Designing a minibinder against a molybdopterin converting factor

The surface this binder covers is a patch of short strands and loops, where hydrophobic side chains lie among acidic residues and exposed backbone. It belongs to a molybdopterin converting factor from Gammaproteobacteria, and the binder is a helical protein of 66 residues.

Target sequence: MNDDLANITLEANGALIDHLGETAEIAMGPPYTVERVRGVAAERWPAAVGLISQSACARGDALLADDDEVTDGETIVLVPPVSGG

Starting binder: RAAERLSLAELRAEVLEARSEDFARLYNAFISIAVKYVARKDFSAEEREEIQEIFRLFLRYLRKQR

Modelled complex:
């Protein structure tokens, strides 16, 4: 077990709210990347795996790439596609 | 889909003029492109800045809905 866990707050939008609530916290081990955030979220909310994989991740109003680093205590916004598309 | 192949400049222009029905379609096309291309780093630095601008427009709109 890796004890170097980062605590990340996920801010859900759109249909993700029905799965995660408006916010949820995850704990993740390395690598501390946006890609890992997606993976951990998908494991925790398997019914939302499709929405999570199709979501953009953002820090504030900046879109993140999957290999961007995340830090302990950070809030990452998940922005999924909306219905009808 | 046709929306997934729009240039970034065309997408920005359509987003600024969007009605509610068009907004959902354009937003979904943008998100699909953004997740794929930002994750794969297929864009130039200038294109990434344009993607960031478009994303901020959508995000501000969504936050006004809340």
């Amino acid at each position: 077990m890796n004890d170097d866990l980062a605590n990340i707050t996920l801010e859900a939008n759109g249909a993700l709210i029905d799965h995660l609530g408006e916010t949820a916290e995850i704990a993740m081990g390395p690598p501390y990347t946006v890609e890992r955030v997606r993976g951990v979220a998908a494991e925790r909310w398997p019914a939302a795996v499709g929405l999570i994989s199709q979501s953009a991740c953002a820090r504030g109003d900046a879109l993140l790439a999957d290999d961007d680093e995340v830090t302990d205590g950070e809030t990452i916004v998940l922005v999924p596609p909306v219905s009808g598309g | 889909r046709a929306a997934e192949r729009l240039s970034l400049a065309e997408l920005r222009a359509e987003v600024l003029e969007a009605r509610s029905e068009d907004f959902a379609r354009l937003y979904n096309a943008f998100i699909s492109i953004a997740v794929k291309y930002v994750a794969r780093k297929d864009f130039s630095a200038e294109e990434r800045e344009e993607i960031q601008e478009i994303f901020r427009l959508f995000l501000r709109y969504l936050r006004k809905q809340r």

Every structure and binding outcome here is computed, and none has been measured. Each design makes a few changes to the template, the best binder so far, and is compared with it. Changes always refer to the binder.

Problem: Binder Gln52, in helix 3, rests against target Ala62 and Leu63 and hydrogen bonds to the Leu63 backbone. Binder Leu62 grazes target Val79. What does Q52E/L62T do?

Solution: The design is a poorer predicted binder, and the starting template stays. No reliable binding arrangement emerges. Glutamate lacks glutamine's hydrogen bond donor and adds negative charge near an acidic loop, a plausible cause, although Thr62 may share the blame.

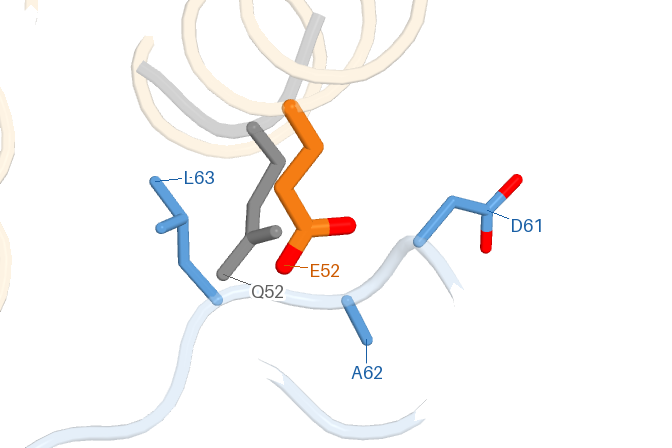
Q52E beside target Asp61, Ala62 and Leu63, with the old side chain gray, the new one orange and target residues blue. Each close-up shows one of several predicted models, with close polar atoms joined by dashes; the text counts only contacts that most of the models share.

Problem: Binder Tyr27, in helix 2, touches target Val79, Pro81 and Val82 and hydrogen bonds to the Pro80 backbone. Binder Phe55 covers target Ala58, Asp61, Ala62, Leu63 and Val79, while binder Arg63 skims Glu11, Gly60 and Val77. How does Y27F/Q52M/F55K/R63H fare?

Solution: The prediction is about level, so the template stays. The binder shifts: Phe27 keeps only target Val82, Met52 and His63 contribute little, and Lys55 bonds to the target's Asp61 backbone. In helix 1, binder Leu8 now reaches target Val79 and binder Arg12 bonds to the Pro80 and Pro81 backbone, perhaps offsetting the losses.

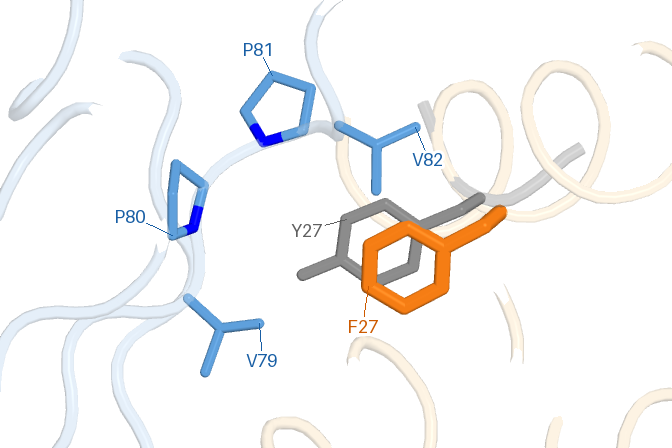
Y27F with target Val79, Pro80, Pro81 and Val82.

Problem: Binder Val38, in helix 2, leans on target Ala65, and binder Glu49 has no lasting target contact. What follows from V38A/E49D?

Solution: This pair comes out ahead in the prediction and becomes the template. Ala38 keeps target Ala65 and adds a backbone-to-backbone hydrogen bond with Asp66, while binder Phe30 gains target Leu63. Asp49 makes no steady contact. A smaller side chain at 38 may let the backbones approach, though neither change is tested alone.

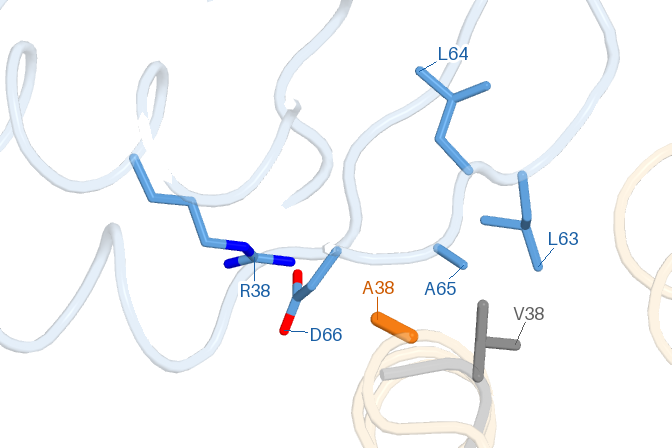
V38A with target Arg38 and Leu63 through Asp66.

Problem: Binder Arg12 in helix 1, Lys36 in helix 2 and Asp42 in a loop make no persistent contact with the target. Does R12K/K36E/D42P matter?

Solution: The changes are predicted to be harmless but bring no gain, and are not kept. The new residues also stay off the interface, which probably explains the tolerance.

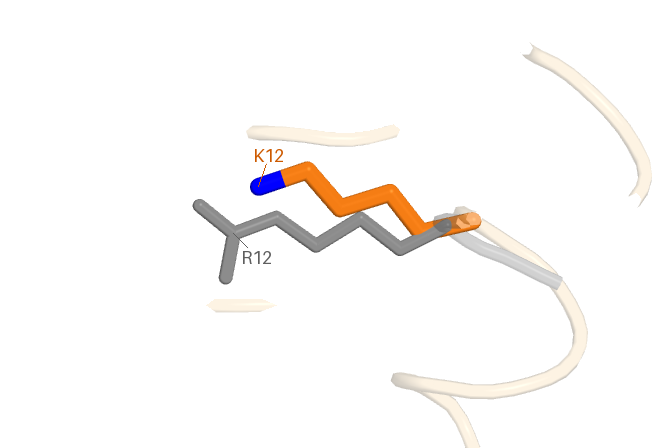
R12K, with no target residue near enough to draw.

Problem: In helix 2, binder Phe30 touches target Leu63, and binder Ile31 touches Val79 and Pro81. What about F30Q/I31V?

Solution: The design is inferior by the score and is dropped. Val31 keeps both partners and adds target Pro80, but Gln30 loses Leu63, and binder Phe55 loses target Ala62. Reduced hydrophobic cover around that loop may be the cost.

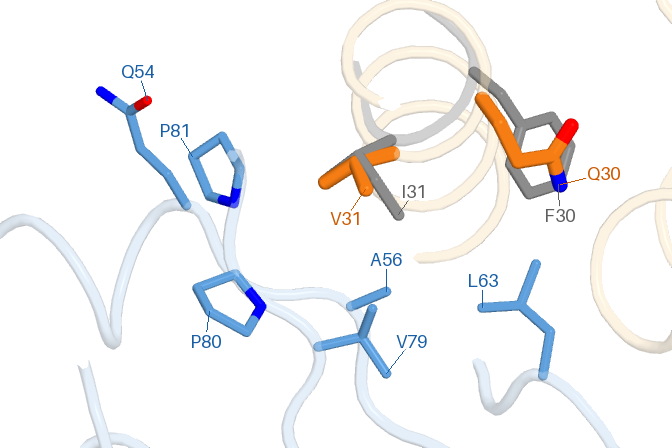
F30Q and I31V with target residues including Leu63, Val79, Pro80 and Pro81.

Problem: Binder Tyr27 and Ile31 share the target's Val79 to Val82 stretch. Binder Arg40, in a loop, touches target Ala65 and forms salt bridges with Asp67 and Asp68, while binder Glu50 has no steady partner. How does Y27L/I31L/R40G/E50D compare?

Solution: It is a better predicted binder, and all four changes enter the template. Leu27 touches only target Val79, while Leu31 meets Ala56, Pro80 and Pro81. Binder Ala24 gains target Val82, and binder Leu62 gains Val79. Gly40 and Asp50 make no lasting contact, and binder Phe30 and Ala38 lose their packing. A better hydrophobic fit may outweigh the lost polar bonds, but the credit belongs to the set.

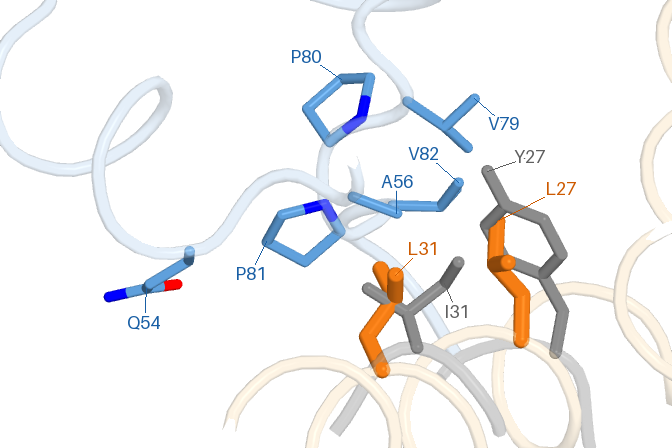
Y27L and I31L with target Gln54, Ala56 and Val79 through Val82.

Problem: Binder Arg25, in helix 2, brushes target Gly85. Binder Ala38 makes its backbone bond to target Asp66, and binder Arg63 lies lightly against Glu11, Gly60 and Val77. What is the effect of R25K/A38S/R63M?

Solution: The combination is predicted to be very damaging and is discarded. Ser38 keeps the backbone bond and adds a hydrogen bond to the target's Leu64 backbone. Lys25 and Met63 have no steady partners, and binder Leu62 loses target Val79. These modest differences do not explain so large a drop.

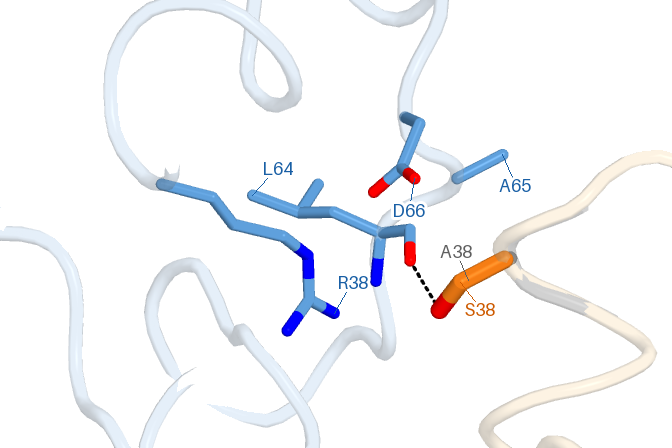
A38S with target Arg38, Leu64, Ala65 and Asp66.

Problem: Binder Leu27 sits against target Val79. The binder's last residue, Arg66, hydrogen bonds to target Asn13 and the Ala12 backbone. Where does L27H/R66F land?

Solution: It comes out behind in the prediction, leaving the template unchanged. His27 trades target Val79 for Pro81, Val82 and a hydrogen bond to the Pro80 backbone, and binder Val35 gains target Gln54. Phe66 loses both of arginine's bonds. Either the lost Val79 contact or the released tail could be responsible.

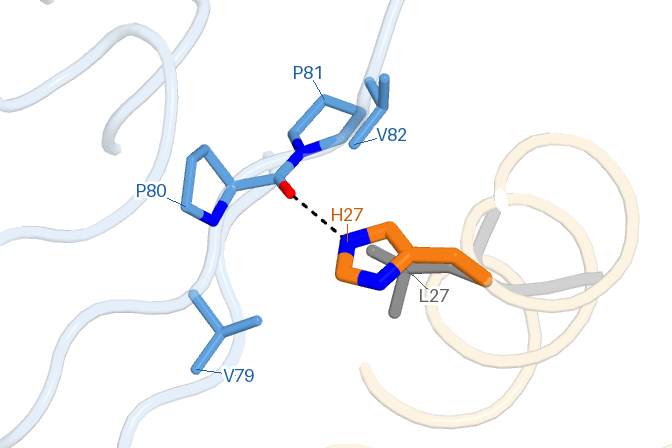
L27H with target Val79 through Val82.

Problem: Binder Leu31 nestles against target Ala56, Pro80 and Pro81, and binder Gln52 still holds the Ala62 and Leu63 loop. What happens with L31D/Q52M?

Solution: The design is far inferior by the score and is set aside. The binder finds no dependable placement. Burying aspartate against alanine and prolines is probably costly, since their side chains cannot replace its bonds to water. Met52 also gives up a hydrogen bond, although it appeared earlier in a level design.

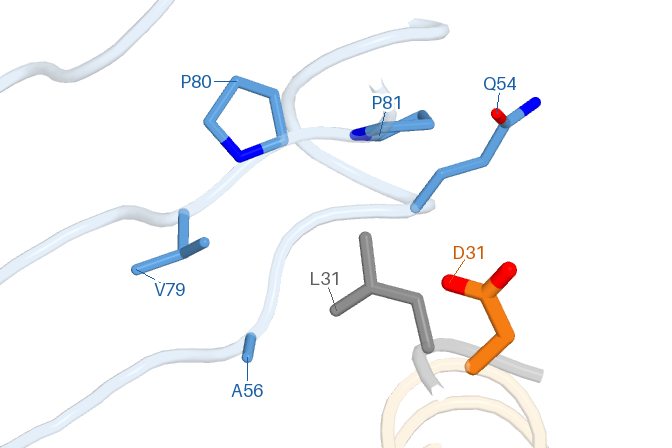
L31D, laid onto the earlier design's pose, with target Gln54, Ala56 and Val79 through Pro81.

Problem: Binder Ala2 at the N terminus, Lys36 in helix 2 and Lys64 in helix 3 have no steady target partners. How does A2P/K36E/K64A perform?

Solution: The set is predicted to be advantageous and becomes the template. None of the new residues engages the target. Binder Val35 gains target Gln54, while binder Gln52 loses Ala62. The contacts offer no clear explanation, and K36E was also part of a level design.

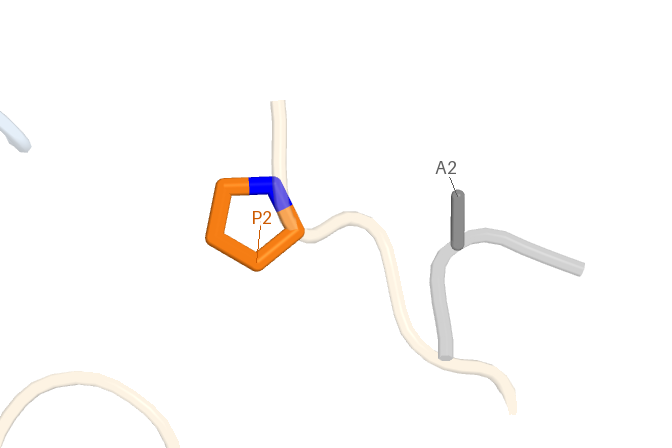
A2P, with the old binder laid onto the new pose and no target residue close enough to draw.

Problem: Binder Ala34, in helix 2, touches target Leu63, and binder Arg66 bonds to the target's Ala12 backbone. What does A34T/R66Q bring?

Solution: The pair is predicted to be tolerated, without a gain, and is not adopted. Thr34 keeps target Leu63 and adds Ala56, while Gln66 loses its hold. The effects may cancel, or both may be small.

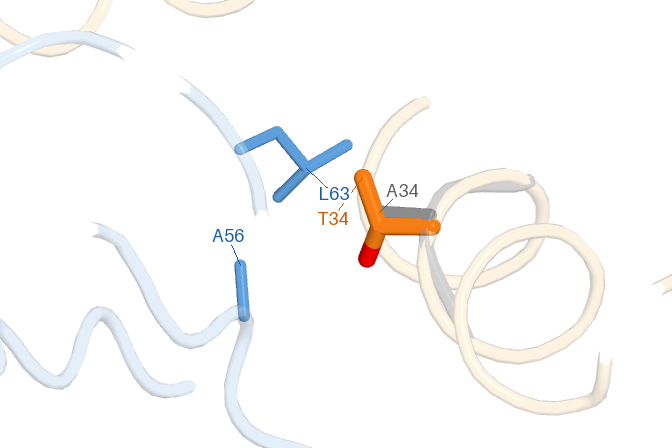
A34T with target Ala56 and Leu63.

Problem: Binder Leu31 occupies the target's Ala56, Pro80 and Pro81 patch. Binder Tyr37, also in helix 2, lies across target Leu63, Leu64 and Ala65. What comes of L31R/Y37M?

Solution: This is a much poorer predicted binder, and the template stays. The pose moves. Arg31 leaves the prolines, bonds to the backbone of target Ser53 and Ser55 and forms a salt bridge with Asp66, but approaches the like charge of target Arg38. Met37 keeps only target Ala65, and binder Ala24 and Asn28 lose contacts at Pro81 and Val82. The new bonds and packing apparently cannot repay these losses.

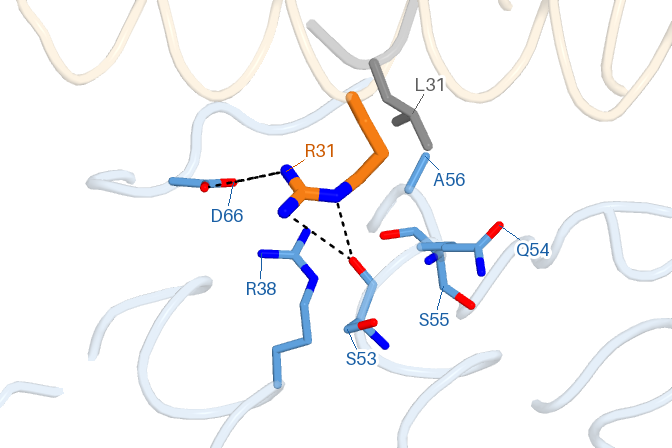
L31R, with the old binder laid onto the new pose, beside target Arg38, Ser53 through Ala56 and Asp66.

Problem: Binder Tyr37, Ala38 and Gln52 all engage the target's Leu63 to Asp66 loop, through ring packing and two hydrogen bonds to its backbone. How does Y37E/A38S/Q52I turn out?

Solution: It falls far behind in the prediction and is dropped. No trustworthy complex emerges. Glu37 likely puts charge against a hydrophobic surface, and Ile52 cannot make glutamine's hydrogen bond, but the three effects cannot be separated.

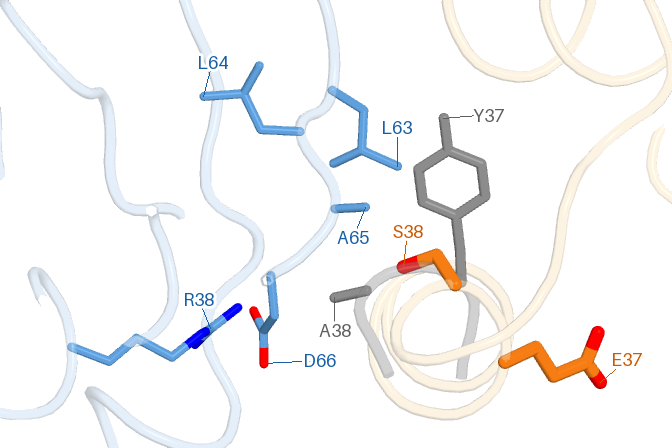
Y37E and A38S with target Arg38 and Leu63 through Asp66.

Problem: Binder Asn28, in helix 2, touches target Pro81 and Val82 and bonds to the Val82 backbone. Binder Leu31 covers target Ala56 and both prolines, and binder Ala38 bonds to Asp66. What does N28M/L31M/A38Y do?

Solution: The changes are predicted to be harmful and are not kept. Met28 retains only target Val82, without the bond, and Met31 only Pro81. Tyr38 makes many new contacts, including target Arg38 and the Gln54 and Ser55 backbone. However, binder Ala34, Val35 and Tyr37 each lose a partner, suggesting that the bulky ring may unseat the helix.

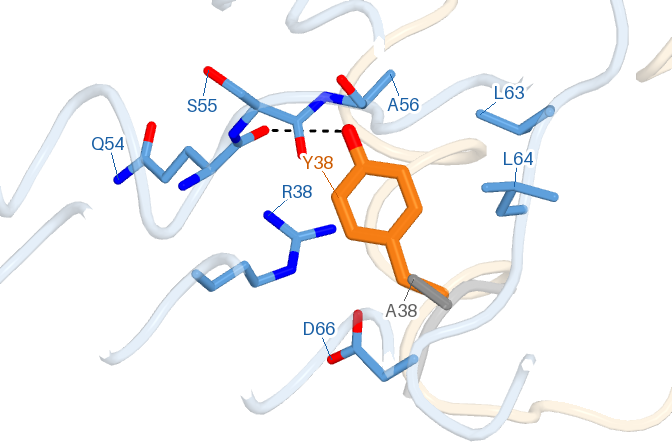
A38Y with target residues including Arg38, Gln54, Ser55 and Asp66.

Problem: Binder Asn28 bonds to the target's Val82 backbone, and binder Ala39, in helix 2, just reaches target Asp66. What is the result of N28D/A39E?

Solution: The prediction is essentially unchanged, so the template stays. Asp28 keeps target Pro81 and the Val82 bond and adds hydrogen bonds to Ser83, while Glu39 has no steady contact. A short polar side chain seems to suit position 28, with or without a charge.

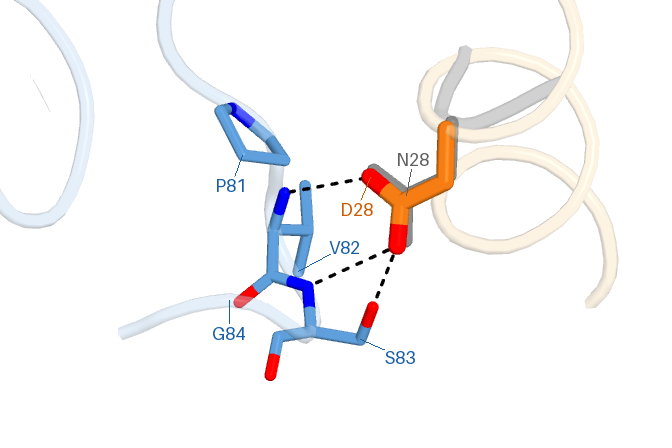
N28D with target Pro81, Val82, Ser83 and Gly84.

Problem: Neither binder Arg1, at the N terminus, nor binder Phe58, in helix 3, has a lasting target contact. How does R1P/F58L fare?

Solution: The design is superior by the score and becomes the template. Neither new residue engages the target, but binder Leu62 gains target Asn13. Leu58 might adjust how helix 3 sits, though the contacts leave the cause open.

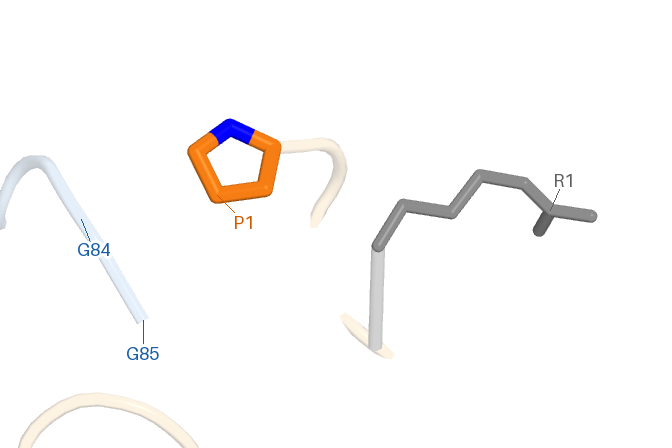
R1P, with the old binder laid onto the new pose, near target Gly84 and Gly85.

Problem: Binder Leu27 touches target Val79, and binder Leu59, in helix 3, touches target Asp61. What follows from L27F/L59M?

Solution: The pair is a poorer predicted binder and is dropped. Phe27 keeps target Val79 and adds Val82, which binder Phe23 also reaches, while Met59 moves from Asp61 to Val79. Binder Leu31 loses target Pro80, binder Phe55 loses Val79, and binder Arg63 switches its salt bridge from Glu11 to Asp61. Crowding around target Val79 may displace useful neighbors.

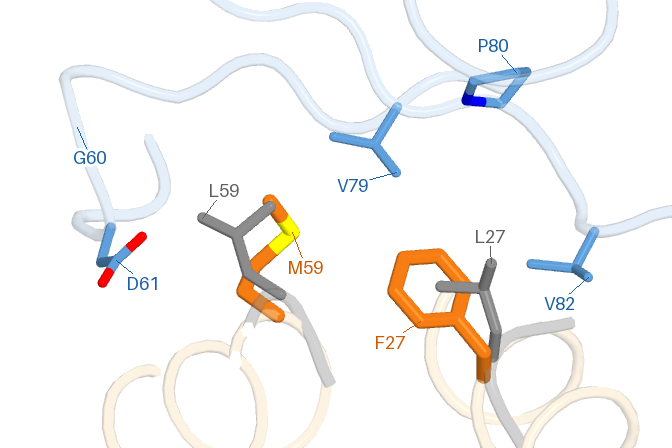
L27F and L59M with target Gly60, Asp61, Val79, Pro80 and Val82.

The best design overall is the template made by R1P/F58L, which also carries V38A/E49D, Y27L/I31L/R40G/E50D and A2P/K36E/K64A. It is a far better predicted binder than the start, and its interface is modelled with confidence.

Final binder: PPAERLSLAELRAEVLEARSEDFARLLNAFLSIAVEYAAGKDFSAEERDDIQEIFRLLLRYLRAQR

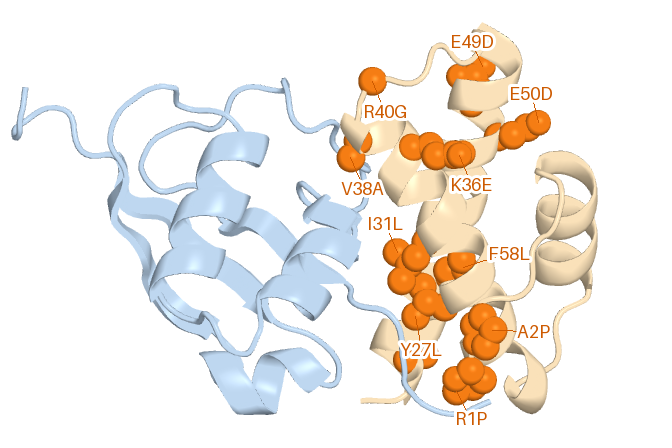
The final complex, with the target pale blue, the binder pale orange and side chains that differ from the start as orange spheres.

The predictions favor a hydrophobic center built from binder helices 2 and 3. Binder Leu27 and Leu62 meet target Val79, Leu31 covers Ala56, Pro80 and Pro81, and Ala24 touches Val82. Binder Ala34 and the rings of Tyr37 and Phe55 surround target Leu63, while Leu59 lies against Asp61.

Around that center, the predictions favor hydrogen bonds to the target's backbone: a short polar residue at binder position 28 for Val82, glutamine at 52 for Leu63, and a small alanine at 38, whose own backbone meets Asp66. Binder Arg63 and Arg66 finish the edge with salt bridges to target Glu11.

The predictions argue against charge at binder position 31, replacing Tyr37, serine or tyrosine at 38, and extra bulk around target Val79. Because the changes come in groups, these preferences are inferences. Extra contacts alone are a poor guide, as several designs gain them while losing existing packing and come out behind in the prediction.